Designing a minibinder against a Streptomyces Knr4/Smi1-like protein

The target is a Knr4/Smi1-like domain-containing protein from Streptomyces.

Target sequence: MPSDVGESWQRVVSWLREYAPVSHRALGEAASKEEIAAVEEKIGVRFPEELRAYLKVNNGTVTRLYESSGLTGSCPEGEFLVGGWALLPLSSIERLHCQMMPGPNDAEGYWRKEWIPFAAESFACGEMYGFFIDGKSGSVGQWSDGDVETMDLFPDLSEFFASVLDDLERILGQEETSQWIQDGCITLG

Starting binder: MYEINFKMLREIQKLKQKIREAAKNAKDEKGKKKLKKLLKEYRKLMKEFHKKNAEYYKRRRKRR

Computed backbone of the complex, before any changes:
Amino acid sequence: MPSDVGESWQRVVSWLREYAPVSHRALGEAASKEEIAAVEEKIGVRFPEELRAYLKVNNGTVTRLYESSGLTGSCPEGEFLVGGWALLPLSSIERLHCQMMPGPNDAEGYWRKEWIPFAAESFACGEMYGFFIDGKSGSVGQWSDGDVETMDLFPDLSEFFASVLDDLERILGQEETSQWIQDGCITLG
Amino acid sequence: MYEINFKMLREIQKLKQKIREAAKNAKDEKGKKKLKKLLKEYRKLMKEFHKKNAEYYKRRRKRR
């Protein structure tokens, strides 16, 4: 039976609101259906319904530009995935998908058009690590260092968010929770 | 059953803090060199972390 992504995501949002309110505020505002459709049109991929539903609640997490260095990426308050990785906003999803698609005549590219990256190490590794949704099946896979690490790691986005919540709950079980949650900000790497 | 590698997460967290501080001041060659060194260290640490993290998820999938 299909999982309820609205419920699983809201449990993560509620956890953040209660235990890490600064991180809760790092969630992007709801994306409009027009904003989602524009990205779908730009990259030529129809998003699975679970991905659209989640983005209509929160458009990933906010990003920051460090002007002296030119680094652009996640903010500490949005780095609540294990490893300090972040959920990507639509603008990053679009950019990363375009970067991953093989160029014309590049038969050796590994990225499939229907794979939609939605979470990544989004700070300083060039997004070499992350999670994608297969637009045809709705399942979640993982990529690493220029190749697919695992297909079908989670059966859908709802199960991915359930796993995120499980990880957050394990942080609360730590004896020194203050090292992970400071001033309302949870940063897991 | 498989544990989060809290030690590596703490090291990643500390190194990212150093990088963010260095990035604010990377205007001269000394600052840019410092930032470049920290970024190299971070990429190495993240590569090590990902190997463990990928295995963690694969093992969880097998047991579901």

All structures and outcomes here are computed predictions, not laboratory measurements.

1. Should the binder carry Lys24 to Gln, its predicted affinity for the target will hold steady. Both residues make a backbone hydrogen bond to the target's Ser68, which probably explains why the side chain matters little. The starting design remains the current lead.

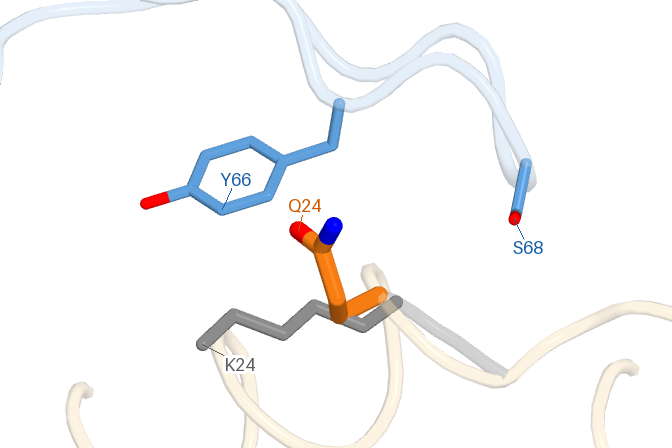
Lys24 to Gln near target Tyr66 and Ser68, with the old side chain in gray, the new one in orange and target residues in blue. Here and below, any dashes link polar atoms that lie close in one sampled model; the text goes by what most predictions agree on, which may be fewer bonds.

2. The binder bearing Lys34 to Arg is predicted to stick to the target about as well as the current lead. This position in the binder's second helix makes no lasting contact with the target in either form, and its positive charge is preserved. The replacement is not kept.

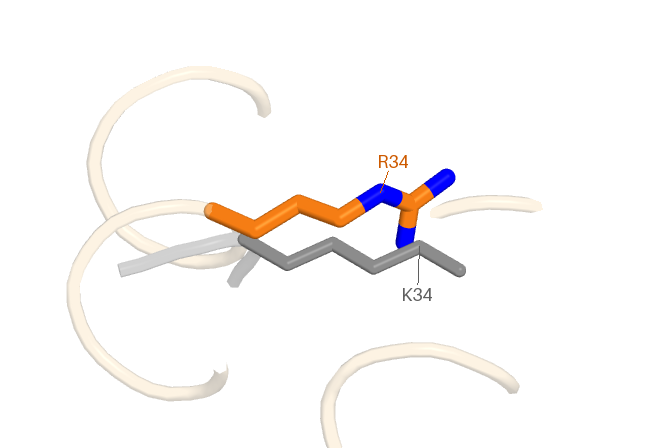
Lys34 to Arg, with no target residue near enough to be drawn.

3. His50 to Ala seems to enhance predicted affinity. In the second helix, histidine lies against target Tyr129, Gln142 and Ser144 and hydrogen-bonds to the serine. Alanine instead rests on target Trp85 and Tyr129 and makes a backbone hydrogen bond to Gln142, as binder Ala54 now does too. Binder Tyr57 gains a hydrogen bond to target Asp167, although binder Arg20 lets go of target Tyr66 and Ser74. The small methyl group plausibly lets the helix settle closer. This mutant becomes the current lead.

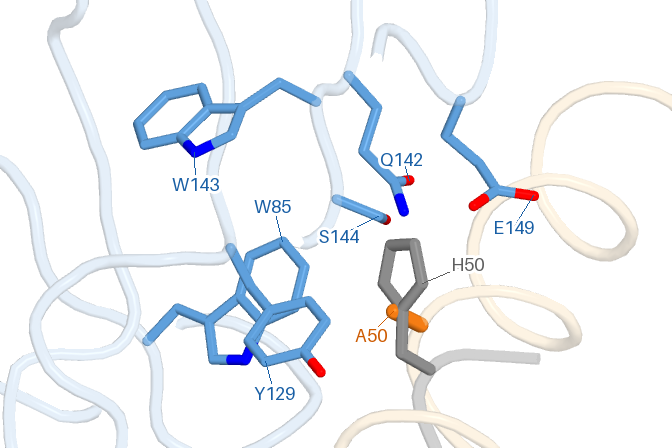
His50 to Ala among target Trp85, Tyr129, Gln142 and Ser144.

4. Computed affinity following Tyr2 to Thr, Ile4 to Pro, Phe6 to Trp and Asn53 to Leu turns out higher. In the binder's opening loop, Thr2 keeps a backbone hydrogen bond to target Arg170, and Pro4 leans on the same arginine. Trp6, in the first helix, retains phenylalanine's contacts with target Ile171, Gln174 and Trp180 and also reaches Arg170. In the second helix, Leu53 sits against target Val82 and Trp85, which asparagine only grazed. Better burial of nonpolar surface may explain the gain, but no single replacement can be credited. All four pass into the current lead.

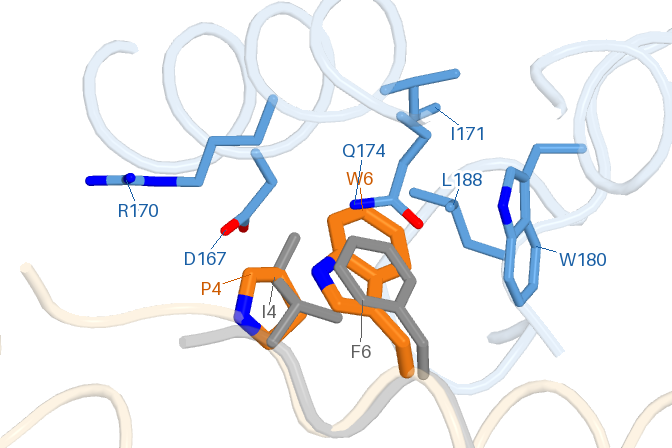
Phe6 to Trp and Ile4 to Pro near target Arg170, Ile171, Gln174 and Trp180.

5. Should the binder carry Lys16 to Arg, its affinity is expected to stay about level. This first-helix lysine forms a salt bridge with target Glu79. Arginine keeps it, adds another with Glu121, and hydrogen-bonds to the target backbone at Gly83 and Gly84 instead of Gly189. The extra polar contacts bring no clear benefit, perhaps because charged groups must shed water to make them. Lys16 stays.

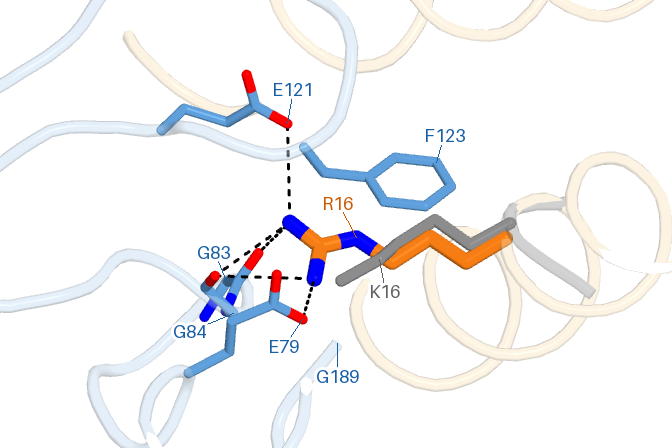
Lys16 to Arg beside target Glu79, Gly83, Gly84 and Glu121.

6. The binder bearing Lys47 to Gly is modelled as holding the target about as well as the current lead. Either residue only brushes target Tyr129 from the second helix, so there is little contact to lose. Glycine usually destabilizes helices, but no cost shows here. The current lead is unchanged.

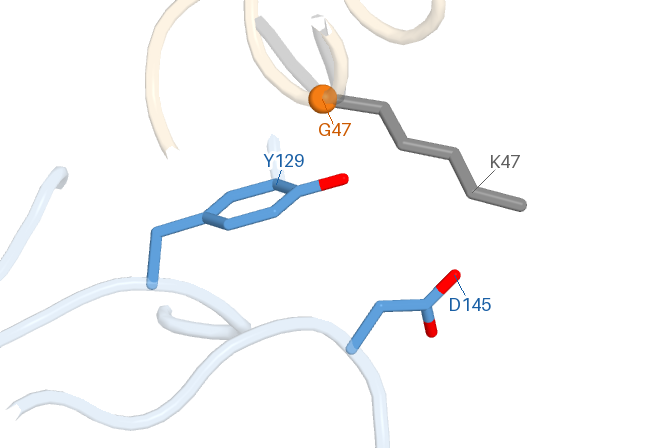
Lys47 to Gly near target Tyr129 and Asp145.

7. Together, Trp6 to Val, Leu9 to Met, Gln13 to Tyr and Ile19 to Asn seem to diminish predicted affinity. All lie in the first helix, where Met9 and Asn19 keep their predecessors' partners. Val6 scarcely reaches target Trp180, and the binder's opening loop loses its hold on target Arg170. Tyr13 gives up glutamine's hydrogen bonds to the target backbone at Gln179 and Thr187. Positions 6 and 13 are thus the likeliest causes, though this mutant cannot separate them. It is set aside.

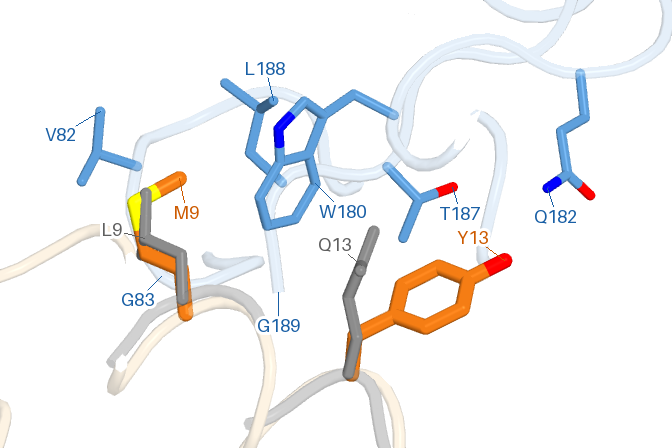
Leu9 to Met and Gln13 to Tyr near target Val82, Trp180, Thr187 and Leu188.

8. Predicted affinity following Glu3 to Gln turns out essentially unchanged. The glutamate, in the opening loop, only skims target Arg170, and glutamine similarly skims Arg170 and Gln174. The negative charge apparently contributes little from this peripheral position. Glu3 is retained.

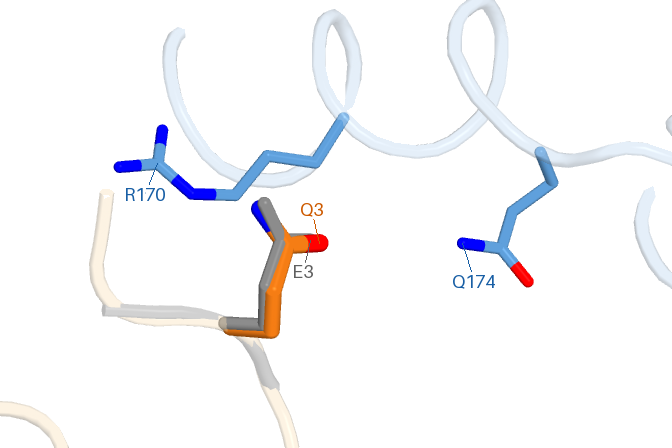
Glu3 to Gln near target Arg170 and Gln174.

9. Should the binder carry Trp6 to Ala, its computed affinity will fall. Tryptophan spans target Arg170, Ile171, Gln174 and Trp180, whereas alanine makes only a glancing contact with Trp180. As with valine, binder Thr2 and Pro4 lose their contacts with target Arg170, suggesting that the large ring both covers this patch and steadies the loop. This isolates the value of tryptophan over alanine, though not over the original phenylalanine. Trp6 stays.

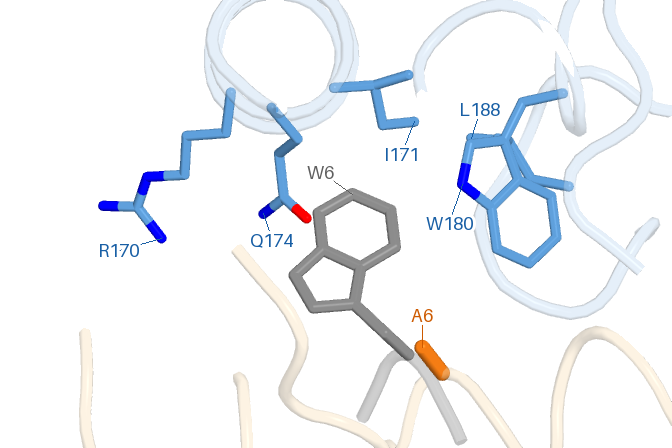
Trp6 to Ala beside target Arg170, Ile171, Gln174 and Trp180.

10. The binder bearing Arg43 to Gln is expected to stick about as well as the current lead. From the second helix, both side chains hydrogen-bond to the backbone of target Ala124 and lie against Cys125. Neither interaction requires a positive charge, so a neutral amide can apparently substitute. The replacement is not carried forward.

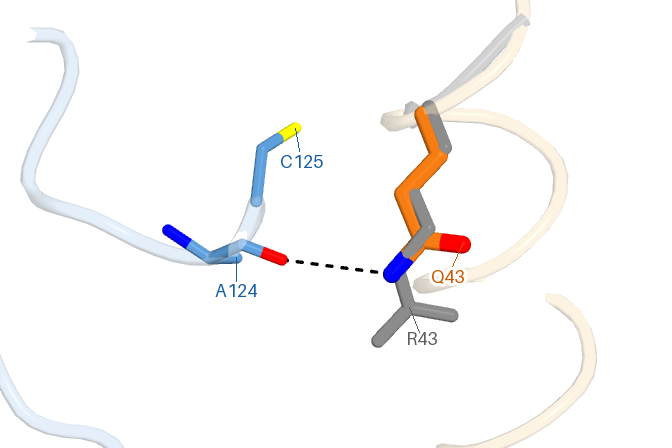
Arg43 to Gln beside target Ala124 and Cys125.

11. Ala50 to Leu seems to diminish predicted affinity sharply. Leucine still touches target Trp85 and Tyr129 and extends to Gln142 and Ser144, but the backbone hydrogen bond to Gln142 disappears. Binder Arg43 also stops resting on target Cys125. Like the original histidine, leucine probably props the helix away from the surface, so touching more residues need not mean a better fit. The current lead keeps Ala50.

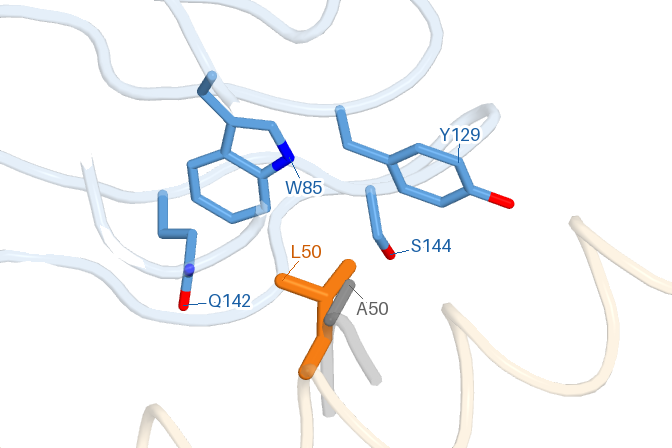
Ala50 to Leu among target Trp85, Tyr129, Gln142 and Ser144.

12. Modelled affinity following Tyr42 to Ile turns out about the same. This second-helix tyrosine hydrogen-bonds to target Glu121 and contacts Phe123, Ala124 and Cys125, while isoleucine reaches only the last two. Binder Lys16, however, picks up a salt bridge with target Glu121, which may offset the loss. Tyr42 remains.

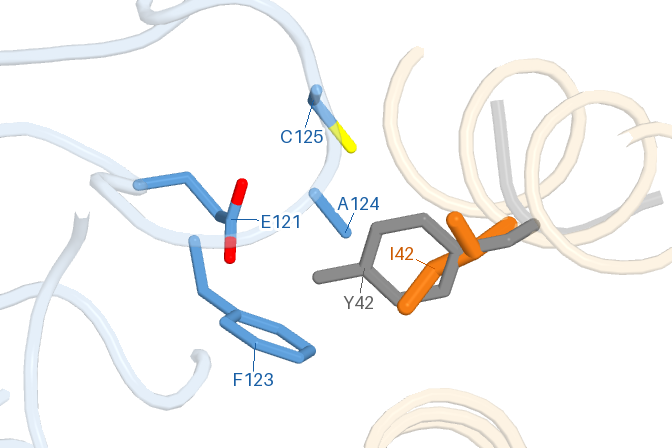
Tyr42 to Ile near target Glu121, Phe123, Ala124 and Cys125.

13. Should the binder carry Glu3 to Arg, Ile12 to Val, Lys24 to Asp and Tyr56 to Lys, its affinity is predicted to drop. Arg3 brings a positive charge near target Arg170, and binder Thr2 loses its hydrogen bond there. In the second helix, Lys56 trades tyrosine's packing and hydrogen bond with target Asp167 for a salt bridge. In the first, Val12 still meets target Gly189, and Asp24 hardly reaches target Ser68. Charge repulsion or the missing aromatic ring could be responsible, but neither is tested alone. None of the four is kept.

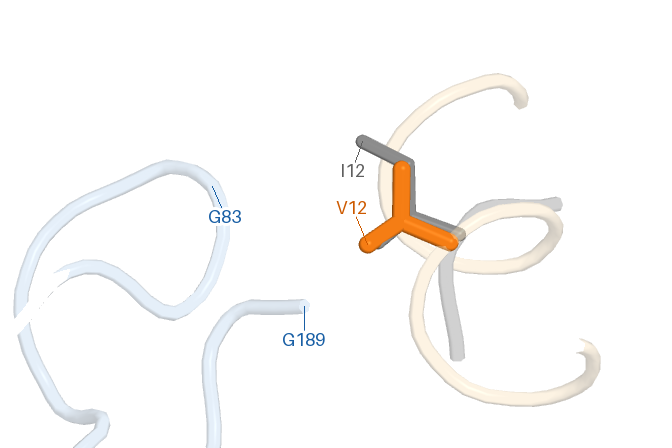
Ile12 to Val near target Gly83 and Gly189.

14. The binder bearing Trp6 to Gln, Arg20 to His, Ala50 to Phe and Arg60 to His is predicted to stick far worse than the current lead. Gln6 hydrogen-bonds to target Gln174 but no longer covers Arg170 and Ile171. Phe50, like leucine, adds bulk and forfeits the backbone hydrogen bond to target Gln142. His20 replaces a salt bridge to target Glu79 with hydrogen bonds to Glu79 and Tyr66, while His60 loses the salt bridges to target Asp166 and Asp167. Earlier single replacements point to positions 6 and 50, although the lost charges may contribute. The mutant is discarded.

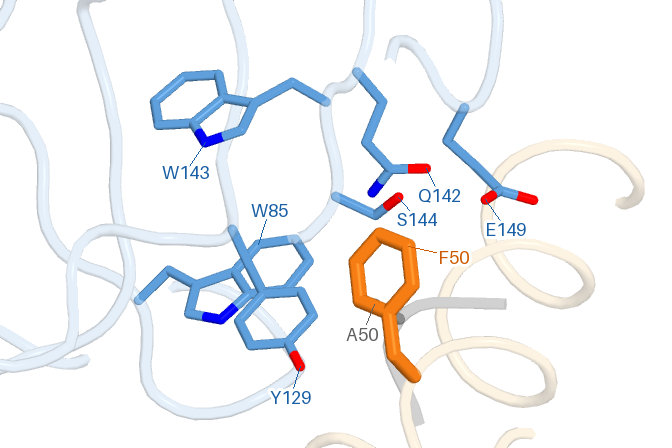
Ala50 to Phe among target Trp85, Tyr129, Gln142, Ser144 and Glu149.

15. Together, Thr2 to Glu, Leu9 to Met, Arg10 to His and Arg60 to Lys seem to leave predicted affinity intact. Glu2 keeps the backbone hydrogen bond to target Arg170, Met9 still lies against target Val82, Trp180 and Leu188, and His10 stays on target Gln179, adding a hydrogen bond. Unlike histidine, Lys60 preserves the salt bridges to target Asp166 and Asp167. Each new residue appears to do its predecessor's job, and the current lead stands.

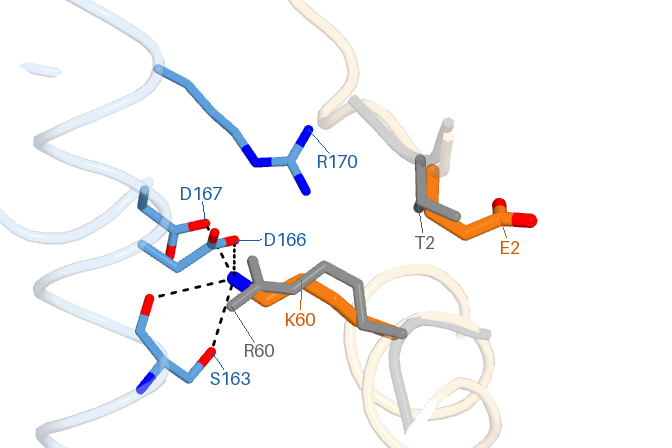
Arg60 to Lys and Thr2 to Glu near target Ser163, Asp166, Asp167 and Arg170.

The best design overall is mutant 4, which combines His50 to Ala with Tyr2 to Thr, Ile4 to Pro, Phe6 to Trp and Asn53 to Leu. It is predicted to bind better than the starting design, and its interface is modelled with confidence.

Final binder: MTEPNWKMLREIQKLKQKIREAAKNAKDEKGKKKLKKLLKEYRKLMKEFAKKLAEYYKRRRKRR

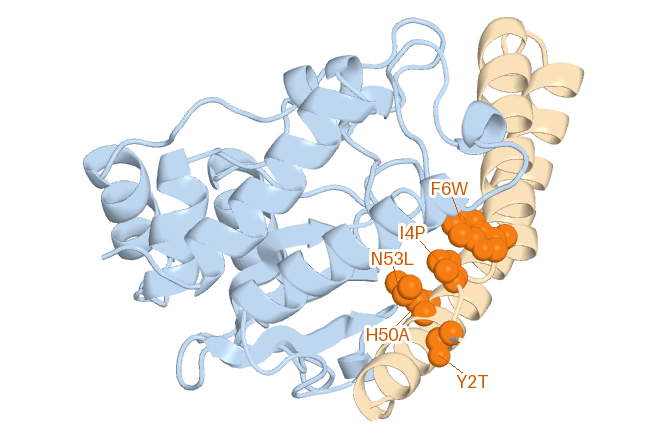
The final complex, with the target in pale blue, the binder in pale orange and side chains that differ from the start as orange spheres.

The predictions most clearly favor a large aromatic side chain at binder position 6, covering target Arg170, Ile171, Gln174 and Trp180, and a small one, alanine, at position 50, facing target Trp85 and Tyr129. The favored design also places nonpolar residues at positions 9, 46, 49 and 53 around target Val82 and Trp85, with leucine or methionine tolerated at 9.

Support for the polar contacts is less direct. It suggests keeping binder Gln13 for hydrogen bonds to the target backbone, binder Tyr56 and Tyr57 beside target Asp167, and lysine or arginine at positions 16 and 60, opposite target Glu79 and the Asp166 and Asp167 pair respectively. Binder positions 24, 34, 42, 43 and 47 tolerate the single replacements tried. Above all, the predictions favor avoiding a small residue at position 6 or a bulky one at 50 and, more tentatively, a positive charge at 3 or the loss of one at 60.